User: How can a nanobody grip a mostly helical surface where greasy side chains lie among charged ones? The target is an LSDAT prokaryote domain-containing protein from Cyanophyceae, possibly just one domain of it.

Target: MKKFFSLSFPSGQTADAVQVDDFVNLPTALHDLGFQGSRPLLVLVGGASKVSEADLARLSLLFVEIIAPLVEELNADVVDGGTNAGVMKMMGQARRDINGTFSLIGVAAVGTVTLPNAVPTSSNTEALEPHHTHFVLVPGFNWGDESPWQARIASLLAKEAPSVTLLINGGEIALVDVMQNLKVGRTIVVIAGSGRLADEIAFARNHPESEAREKVAEVAGQSNLLLFDLSQPMSELAKLLRQQLTK

Starting nanobody: ELQLVESGGGLVQAGGSLTVSCAASGFTVSDMVMGWSRQAPGKERELVAMIERSGKTTYADTVEGRFTISRDNAKNTLYLQMNSLKPEDTAMYYCVAFDYNIEGGNLDLKMYWGQGTQVTVSG

This is the structural model for those sequences.
Amino acid sequence: MKKFFSLSFPSGQTADAVQVDDFVNLPTALHDLGFQGSRPLLVLVGGASKVSEADLARLSLLFVEIIAPLVEELNADVVDGGTNAGVMKMMGQARRDINGTFSLIGVAAVGTVTLPNAVPTSSNTEALEPHHTHFVLVPGFNWGDESPWQARIASLLAKEAPSVTLLINGGEIALVDVMQNLKVGRTIVVIAGSGRLADEIAFARNHPESEAREKVAEVAGQSNLLLFDLSQPMSELAKLLRQQLTK
Amino acid sequence: ELQLVESGGGLVQAGGSLTVSCAASGFTVSDMVMGWSRQAPGKERELVAMIERSGKTTYADTVEGRFTISRDNAKNTLYLQMNSLKPEDTAMYYCVAFDYNIEGGNLDLKMYWGQGTQVTVSG
Repeated sequence: MKKFFSLSFPSGQTADAVQVDDFVNLPTALHDLGFQGSRPLLVLVGGASKVSEADLARLSLLFVEIIAPLVEELNADVVDGGTNAGVMKMMGQARRDINGTFSLIGVAAVGTVTLPNAVPTSSNTEALEPHHTHFVLVPGFNWGDESPWQARIASLLAKEAPSVTLLINGGEIALVDVMQNLKVGRTIVVIAGSGRLADEIAFARNHPESEAREKVAEVAGQSNLLLFDLSQPMSELAKLLRQQLTK
Repeated sequence: ELQLVESGGGLVQAGGSLTVSCAASGFTVSDMVMGWSRQAPGKERELVAMIERSGKTTYADTVEGRFTISRDNAKNTLYLQMNSLKPEDTAMYYCVAFDYNIEGGNLDLKMYWGQGTQVTVSG
């Protein structure tokens, strides 16, 4: 089943959405949602929990001054989880702040989100981020059910164009997201110093003798995993992401 | 009506010192995370120093040991003391305030910028 609709947020923003129930209809659904060509694509994975105030400010500046402007300059698409929290919120706010025109596509399990103007179906749902331009609602009632869908949607949108995944912070669901993106051969750029999973992976990469848990060690050993330290000049991240999105 | 107004920029010789100031209105400087960012011609802004609400400070590697951020609550002013200045420090210096609001368990971040003050390091 494919169901197309528009979302209207209290802030006055609108987004185009589709709800799908299988992978077979996904290419056609994305085409009818307006994605008929291919563009460079950034996948955004992670969170913003348990970071210092200074690091939170650095992350906010990173989105407004580096990530969103670069995406806009390259006419790239962005795919993330689409909820009004963490890095997804920072990305939406950065798009607003630069008056961006790039597509920002949220992929969310239908049972984990509350649509604008709807009554929450449970206390465990999250609102959609109002500055996302598109949403793809996929089957599921648990956080993480969207992970294989997100990775496949990113590949279908990018086609032959380059794509890269950016990992900031993150927990167990972000680890699944990273592994799904590695399975399709997408390079992961890890922001070291952003806390939680990102730092766990960065430590394991820099200390291969450490006894990291199995999945983290596997990710840290991948040749297509790159580290960027949050303490380095932000212009170096811009250079790195540009290289990944223009090769 | 939150405002940030920088002052104290100017021309200084390499190896010299300069202090820039940021007068704040509409809020108290200790109630927000604050910082100094700089932008050289043709480059992206670079965050060089920050002070958290607790008073904890952090610096970019390029300025650590040479620059000191501080605030004066009585004057409601943020400072950046710059020592051992180099030609590479030539930039427009901007004051920034980060307003962290948590409502209903959601993080909401707003940024406020001043207009900047020019620092030029010659020789």

Model: It has to cover the target's Leu56, Ala57 and Leu61 while accommodating polar neighbours such as Glu53 and Gln93, which are costly to strip of water. Numbering runs sequentially along each chain, without an antibody scheme. All structures and binding effects here are computed, not measured.

User: Binder Thr58, in CDR2, only grazes target Ala54 and Arg58. What does Thr58Ile do?

Model: This mutant is predicted to bind far worse than the start, with no reliable placement on the target. Isoleucine keeps the branching but trades a hydroxyl for greasy bulk. The sparse contacts do not explain so large a loss.

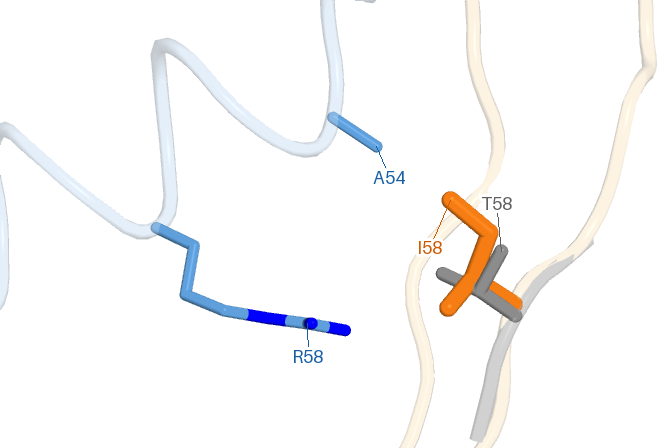
Thr58Ile beside target Ala54 and Arg58, with the old side chain gray, the new one orange and target residues blue. The close-ups each come from a single predicted structure, whose polar contacts are dashed; the description keeps to bonds found in a majority of the models.

User: And Thr58Leu, beside the same two residues?

Model: Predicted binding is again far weaker, and the pose is uncertain. Since both isomers fare badly, threonine's small size or polarity probably matters.

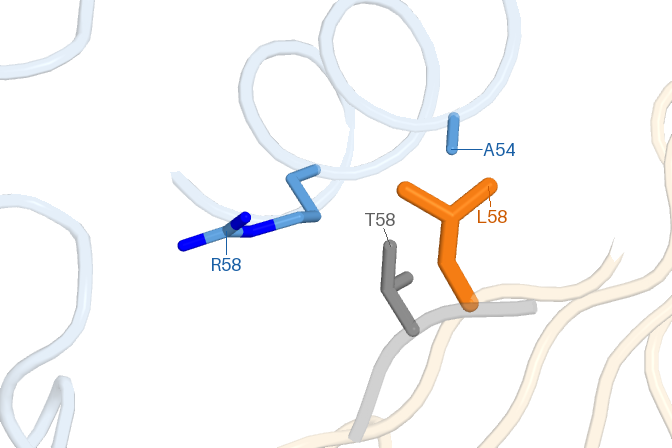
Thr58Leu beside target Ala54 and Arg58.

User: Binder Phe98, in CDR3, rests against target Ala57 and Leu61. What about Phe98Ile?

Model: It is expected to reduce affinity sharply, and no convincing complex emerges. Isoleucine is hydrophobic too, but may lack the reach and flat face needed to cover both residues.

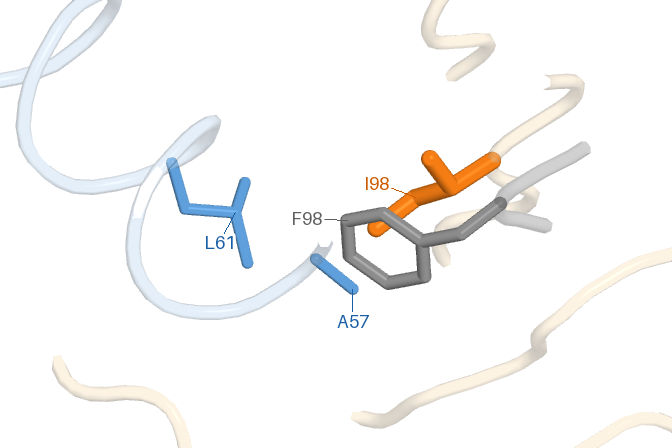
Phe98Ile with target Ala57 and Leu61.

User: Binder Met111, also in CDR3, touches target Ser60, Leu61 and Val64. How does Met111Ile fare?

Model: The modelled interface improves, making this the current lead. Ile111 meets Ser60 and Leu61, though not Val64 in this model. A stiffer side chain may give up less freedom on binding.

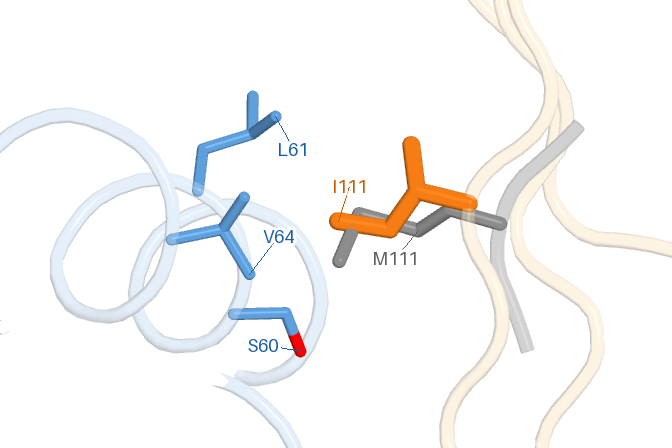
Met111Ile with target Ser60, Leu61 and Val64.

User: Binder Arg53 forms a salt bridge and a backbone hydrogen bond with target Glu53. What if Arg53Trp comes with Ile111Val, which shortens the side chain on target Ser60 and Leu61?

Model: The pair is predicted to bind far worse than the current lead and has no dependable pose. Lost charge pairing, tryptophan's bulk and thinner packing by valine could each contribute.

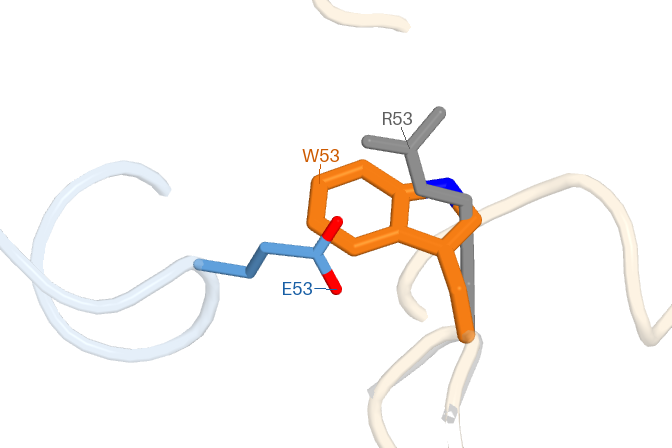
Arg53Trp near target Glu53, with the mutant laid onto the earlier design's pose.

User: Binder Val33, in CDR1, and Glu52, in CDR2, both touch target Glu53. Glu52 also lies against target Ala54 and hydrogen-bonds to its backbone. What follows from Val33Arg with Glu52Met?

Model: The modelled interface deteriorates greatly. The nanobody sits differently, with Arg33 on target Leu61 and Met52 on target Asp97. Although the replacements remove a like-charge pairing, together they seem to disrupt the local fit.

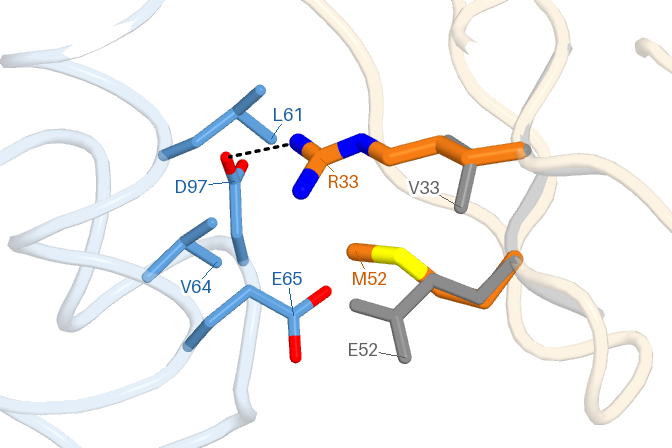
Glu52Met and Val33Arg with target Leu61, Val64, Glu65 and Asp97, the old binder laid onto the new pose.

User: Back at the binder's ring on target Ala57 and Leu61, what does Phe98His do?

Model: Predicted binding is much weaker, with no trustworthy pose. Histidine keeps a ring but is smaller and more polar. Taken with isoleucine, this suggests the spot needs both size and hydrophobicity.

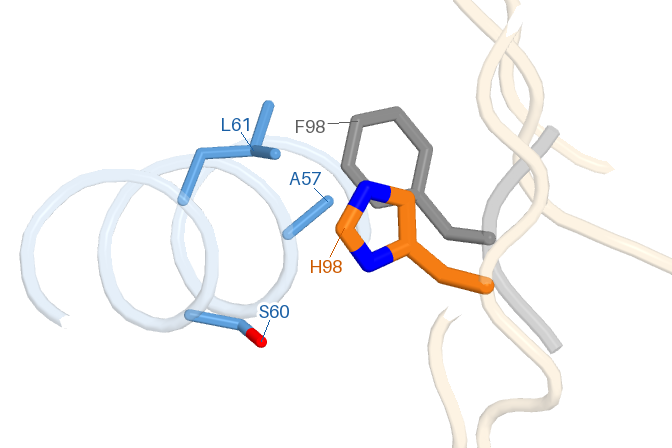
Phe98His with target Ala57, Ser60 and Leu61.

User: What about Glu52Phe, at the contact with target Glu53 and Ala54, plus Ile111Met, at target Ser60 and Leu61?

Model: They are expected to reduce affinity greatly, and the nanobody cannot be placed with confidence. The start docks with Met111, so the bulky Phe52, whose side chain cannot make the hydrogen bond, is the likelier cause, though it is not tested alone.

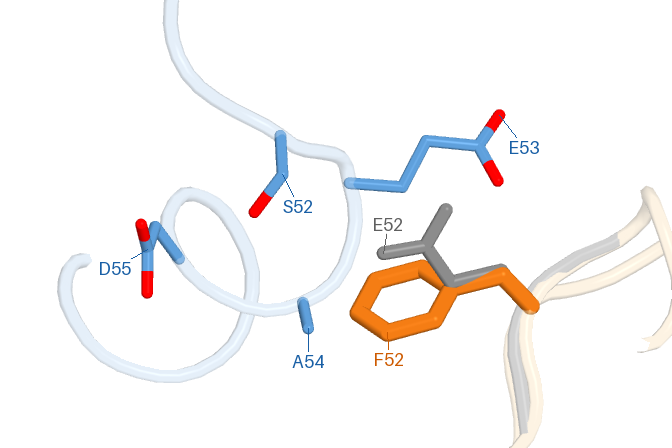
Glu52Phe with target Ser52, Glu53, Ala54 and Asp55, the mutant laid onto the earlier design's pose.

User: Binder Tyr100, in CDR3, hydrogen-bonds to the backbone of target Glu53 and covers Leu56 and Ala57. What if Tyr100Val accompanies Glu52Asp, shortening the acid beside target Glu53 and Ala54?

Model: Predicted binding is about the same, so the current lead stays. Asp52 retains only the like-charge approach to Glu53, and Val100 just brushes Leu56. The contacts do not explain this tolerance, but neither lost hydrogen bond appears indispensable.

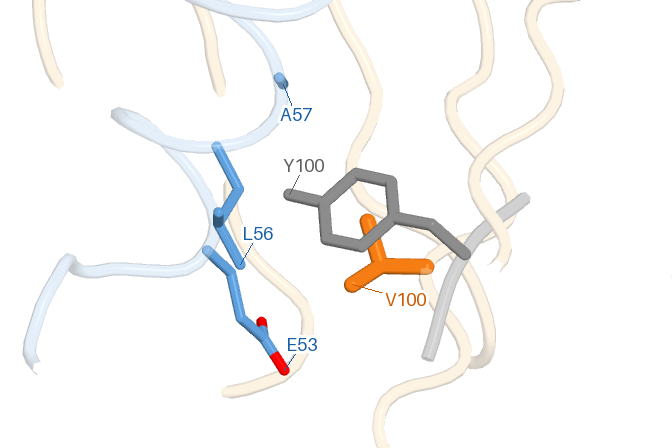
Tyr100Val with target Glu53, Leu56 and Ala57.

User: Binder Leu109, in CDR3, touches target Ser60, and its backbone hydrogen-bonds to Gln93. What does Leu109Ile give?

Model: This mutant is predicted to bind better and becomes the current lead, keeping Ile111. Ile109 contacts target Leu56 as well as Ser60, without the Gln93 bond. Branching nearer the backbone may put hydrophobic surface where Leu56 can use it.

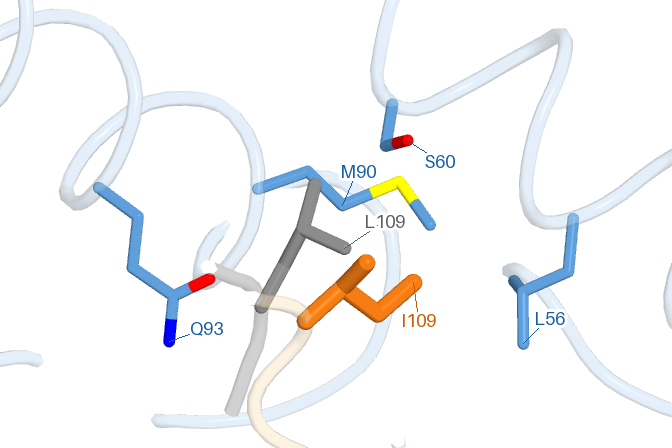
Leu109Ile with target Leu56, Ser60, Met90 and Gln93.

User: What happens with Arg53His alone, at the binder's salt bridge to target Glu53?

Model: Predicted binding is weaker. His53 presses against Glu53 and hydrogen-bonds to it through both backbone and side chain, and binder Tyr100 gains contact there too. These apparently cannot make up for the salt bridge, histidine being mostly neutral.

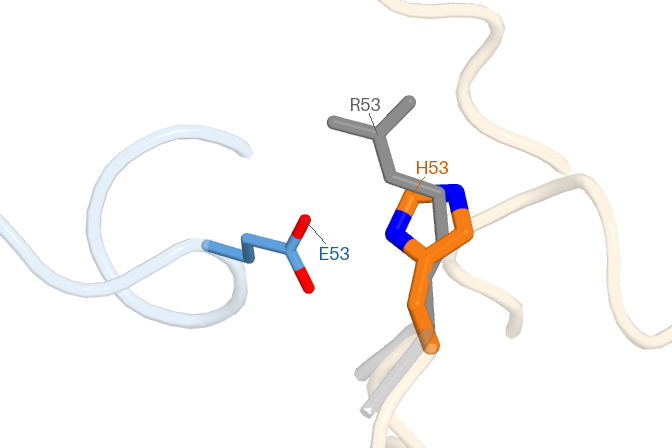
Arg53His with target Glu53.

User: Binder Asp108, in CDR3, hydrogen-bonds to target Gln93. How about Asp108Ser?

Model: Expected affinity is essentially unchanged, and the replacement is not kept. Ser108 only skims target Lys89 and Gln93, and binder Leu107 loses its backbone bond to Lys89. Meanwhile binder Asn106 bonds to the backbone of target Asn84, and binder Tyr100 leans on target Glu53. The gains and losses may cancel.

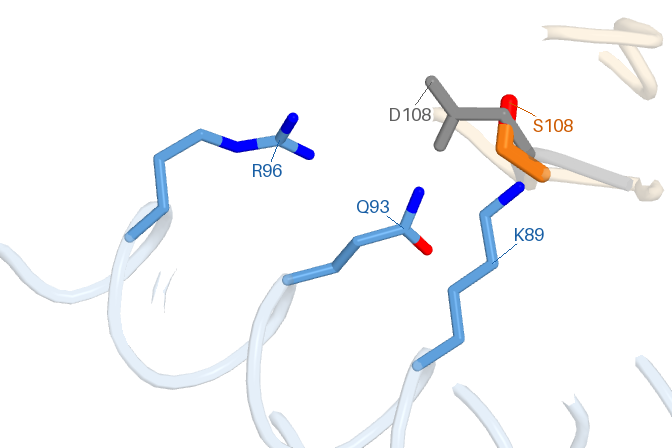
Asp108Ser with target Lys89, Gln93 and Arg96.

User: In the current lead, Tyr100 touches target Leu56 and hydrogen-bonds to the backbones of Glu53 and Ala57, while binder Ile102 has no steady contact. What do Tyr100Met and Ile102Thr do?

Model: The modelled interface improves, and both join the current lead. Met100 lies across target Glu53, Leu56 and Ala57, Thr102 grazes Leu56, and binder Leu107 gains target Gly86 and Met90. The loop may settle more snugly, but neither replacement can be credited alone.

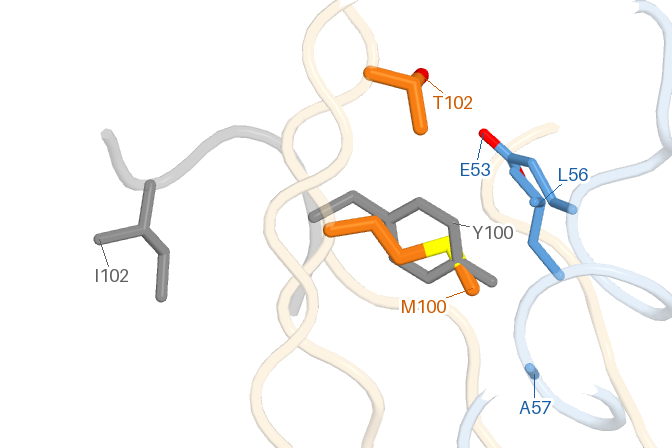
Tyr100Met and Ile102Thr with target Glu53, Leu56 and Ala57.

User: Binder Leu107 now touches target Leu56, Gly86 and Met90. What about Leu107Ile?

Model: It is predicted to bind about equally well, so leucine stays. Ile107 contacts target Ala48 instead, suggesting that this area offers alternative ways to pack.

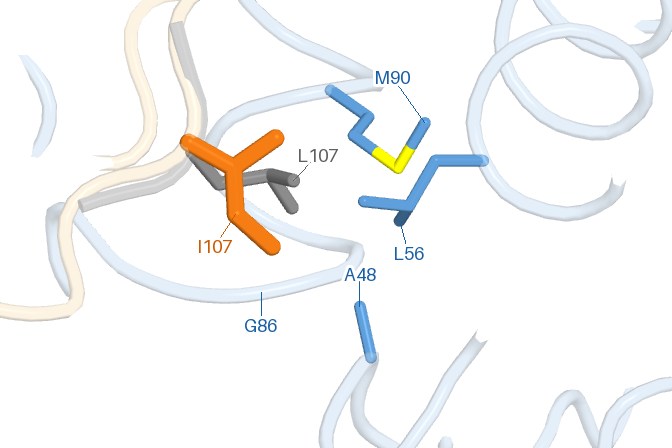
Leu107Ile with target Ala48, Leu56, Gly86 and Met90.

User: Which design comes out best overall?

Model: The one carrying Tyr100Met, Ile102Thr, Leu109Ile and Met111Ile. It is predicted to bind far better than the start, with a confidently modelled interface.

Final nanobody: ELQLVESGGGLVQAGGSLTVSCAASGFTVSDMVMGWSRQAPGKERELVAMIERSGKTTYADTVEGRFTISRDNAKNTLYLQMNSLKPEDTAMYYCVAFDMNTEGGNLDIKIYWGQGTQVTVSG

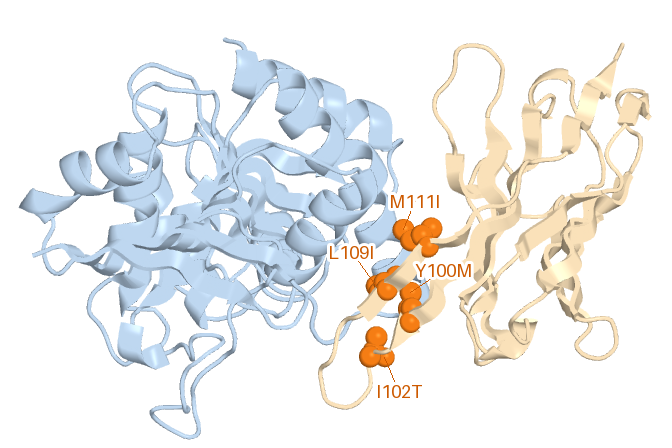
The final complex, with the target pale blue, the binder pale orange and side chains that differ from the start as orange spheres.

User: So what does this target want from a binder?

Model: The predictions favor a hydrophobic CDR3 fitted along the target helix from Glu53 to Val64. On the binder, that means a large nonpolar ring at 98, isoleucines at 109 and 111, methionine at 100 paired with threonine at 102, and leucine or isoleucine at 107. Framework Leu47 and Trp113, never varied, help cover target Leu61.

In CDR2, they favor Arg53 to pair with target Glu53, threonine at 58 and an acid at 52, despite its like-charged neighbour, although 52 is only varied alongside other positions. Individual hydrogen bonds from binder positions 100 and 108 look negotiable. The predictions argue against isoleucine or leucine at 58, smaller side chains at 98, losing the positive charge at 53 and, less certainly, bulky replacements at 33 and 52.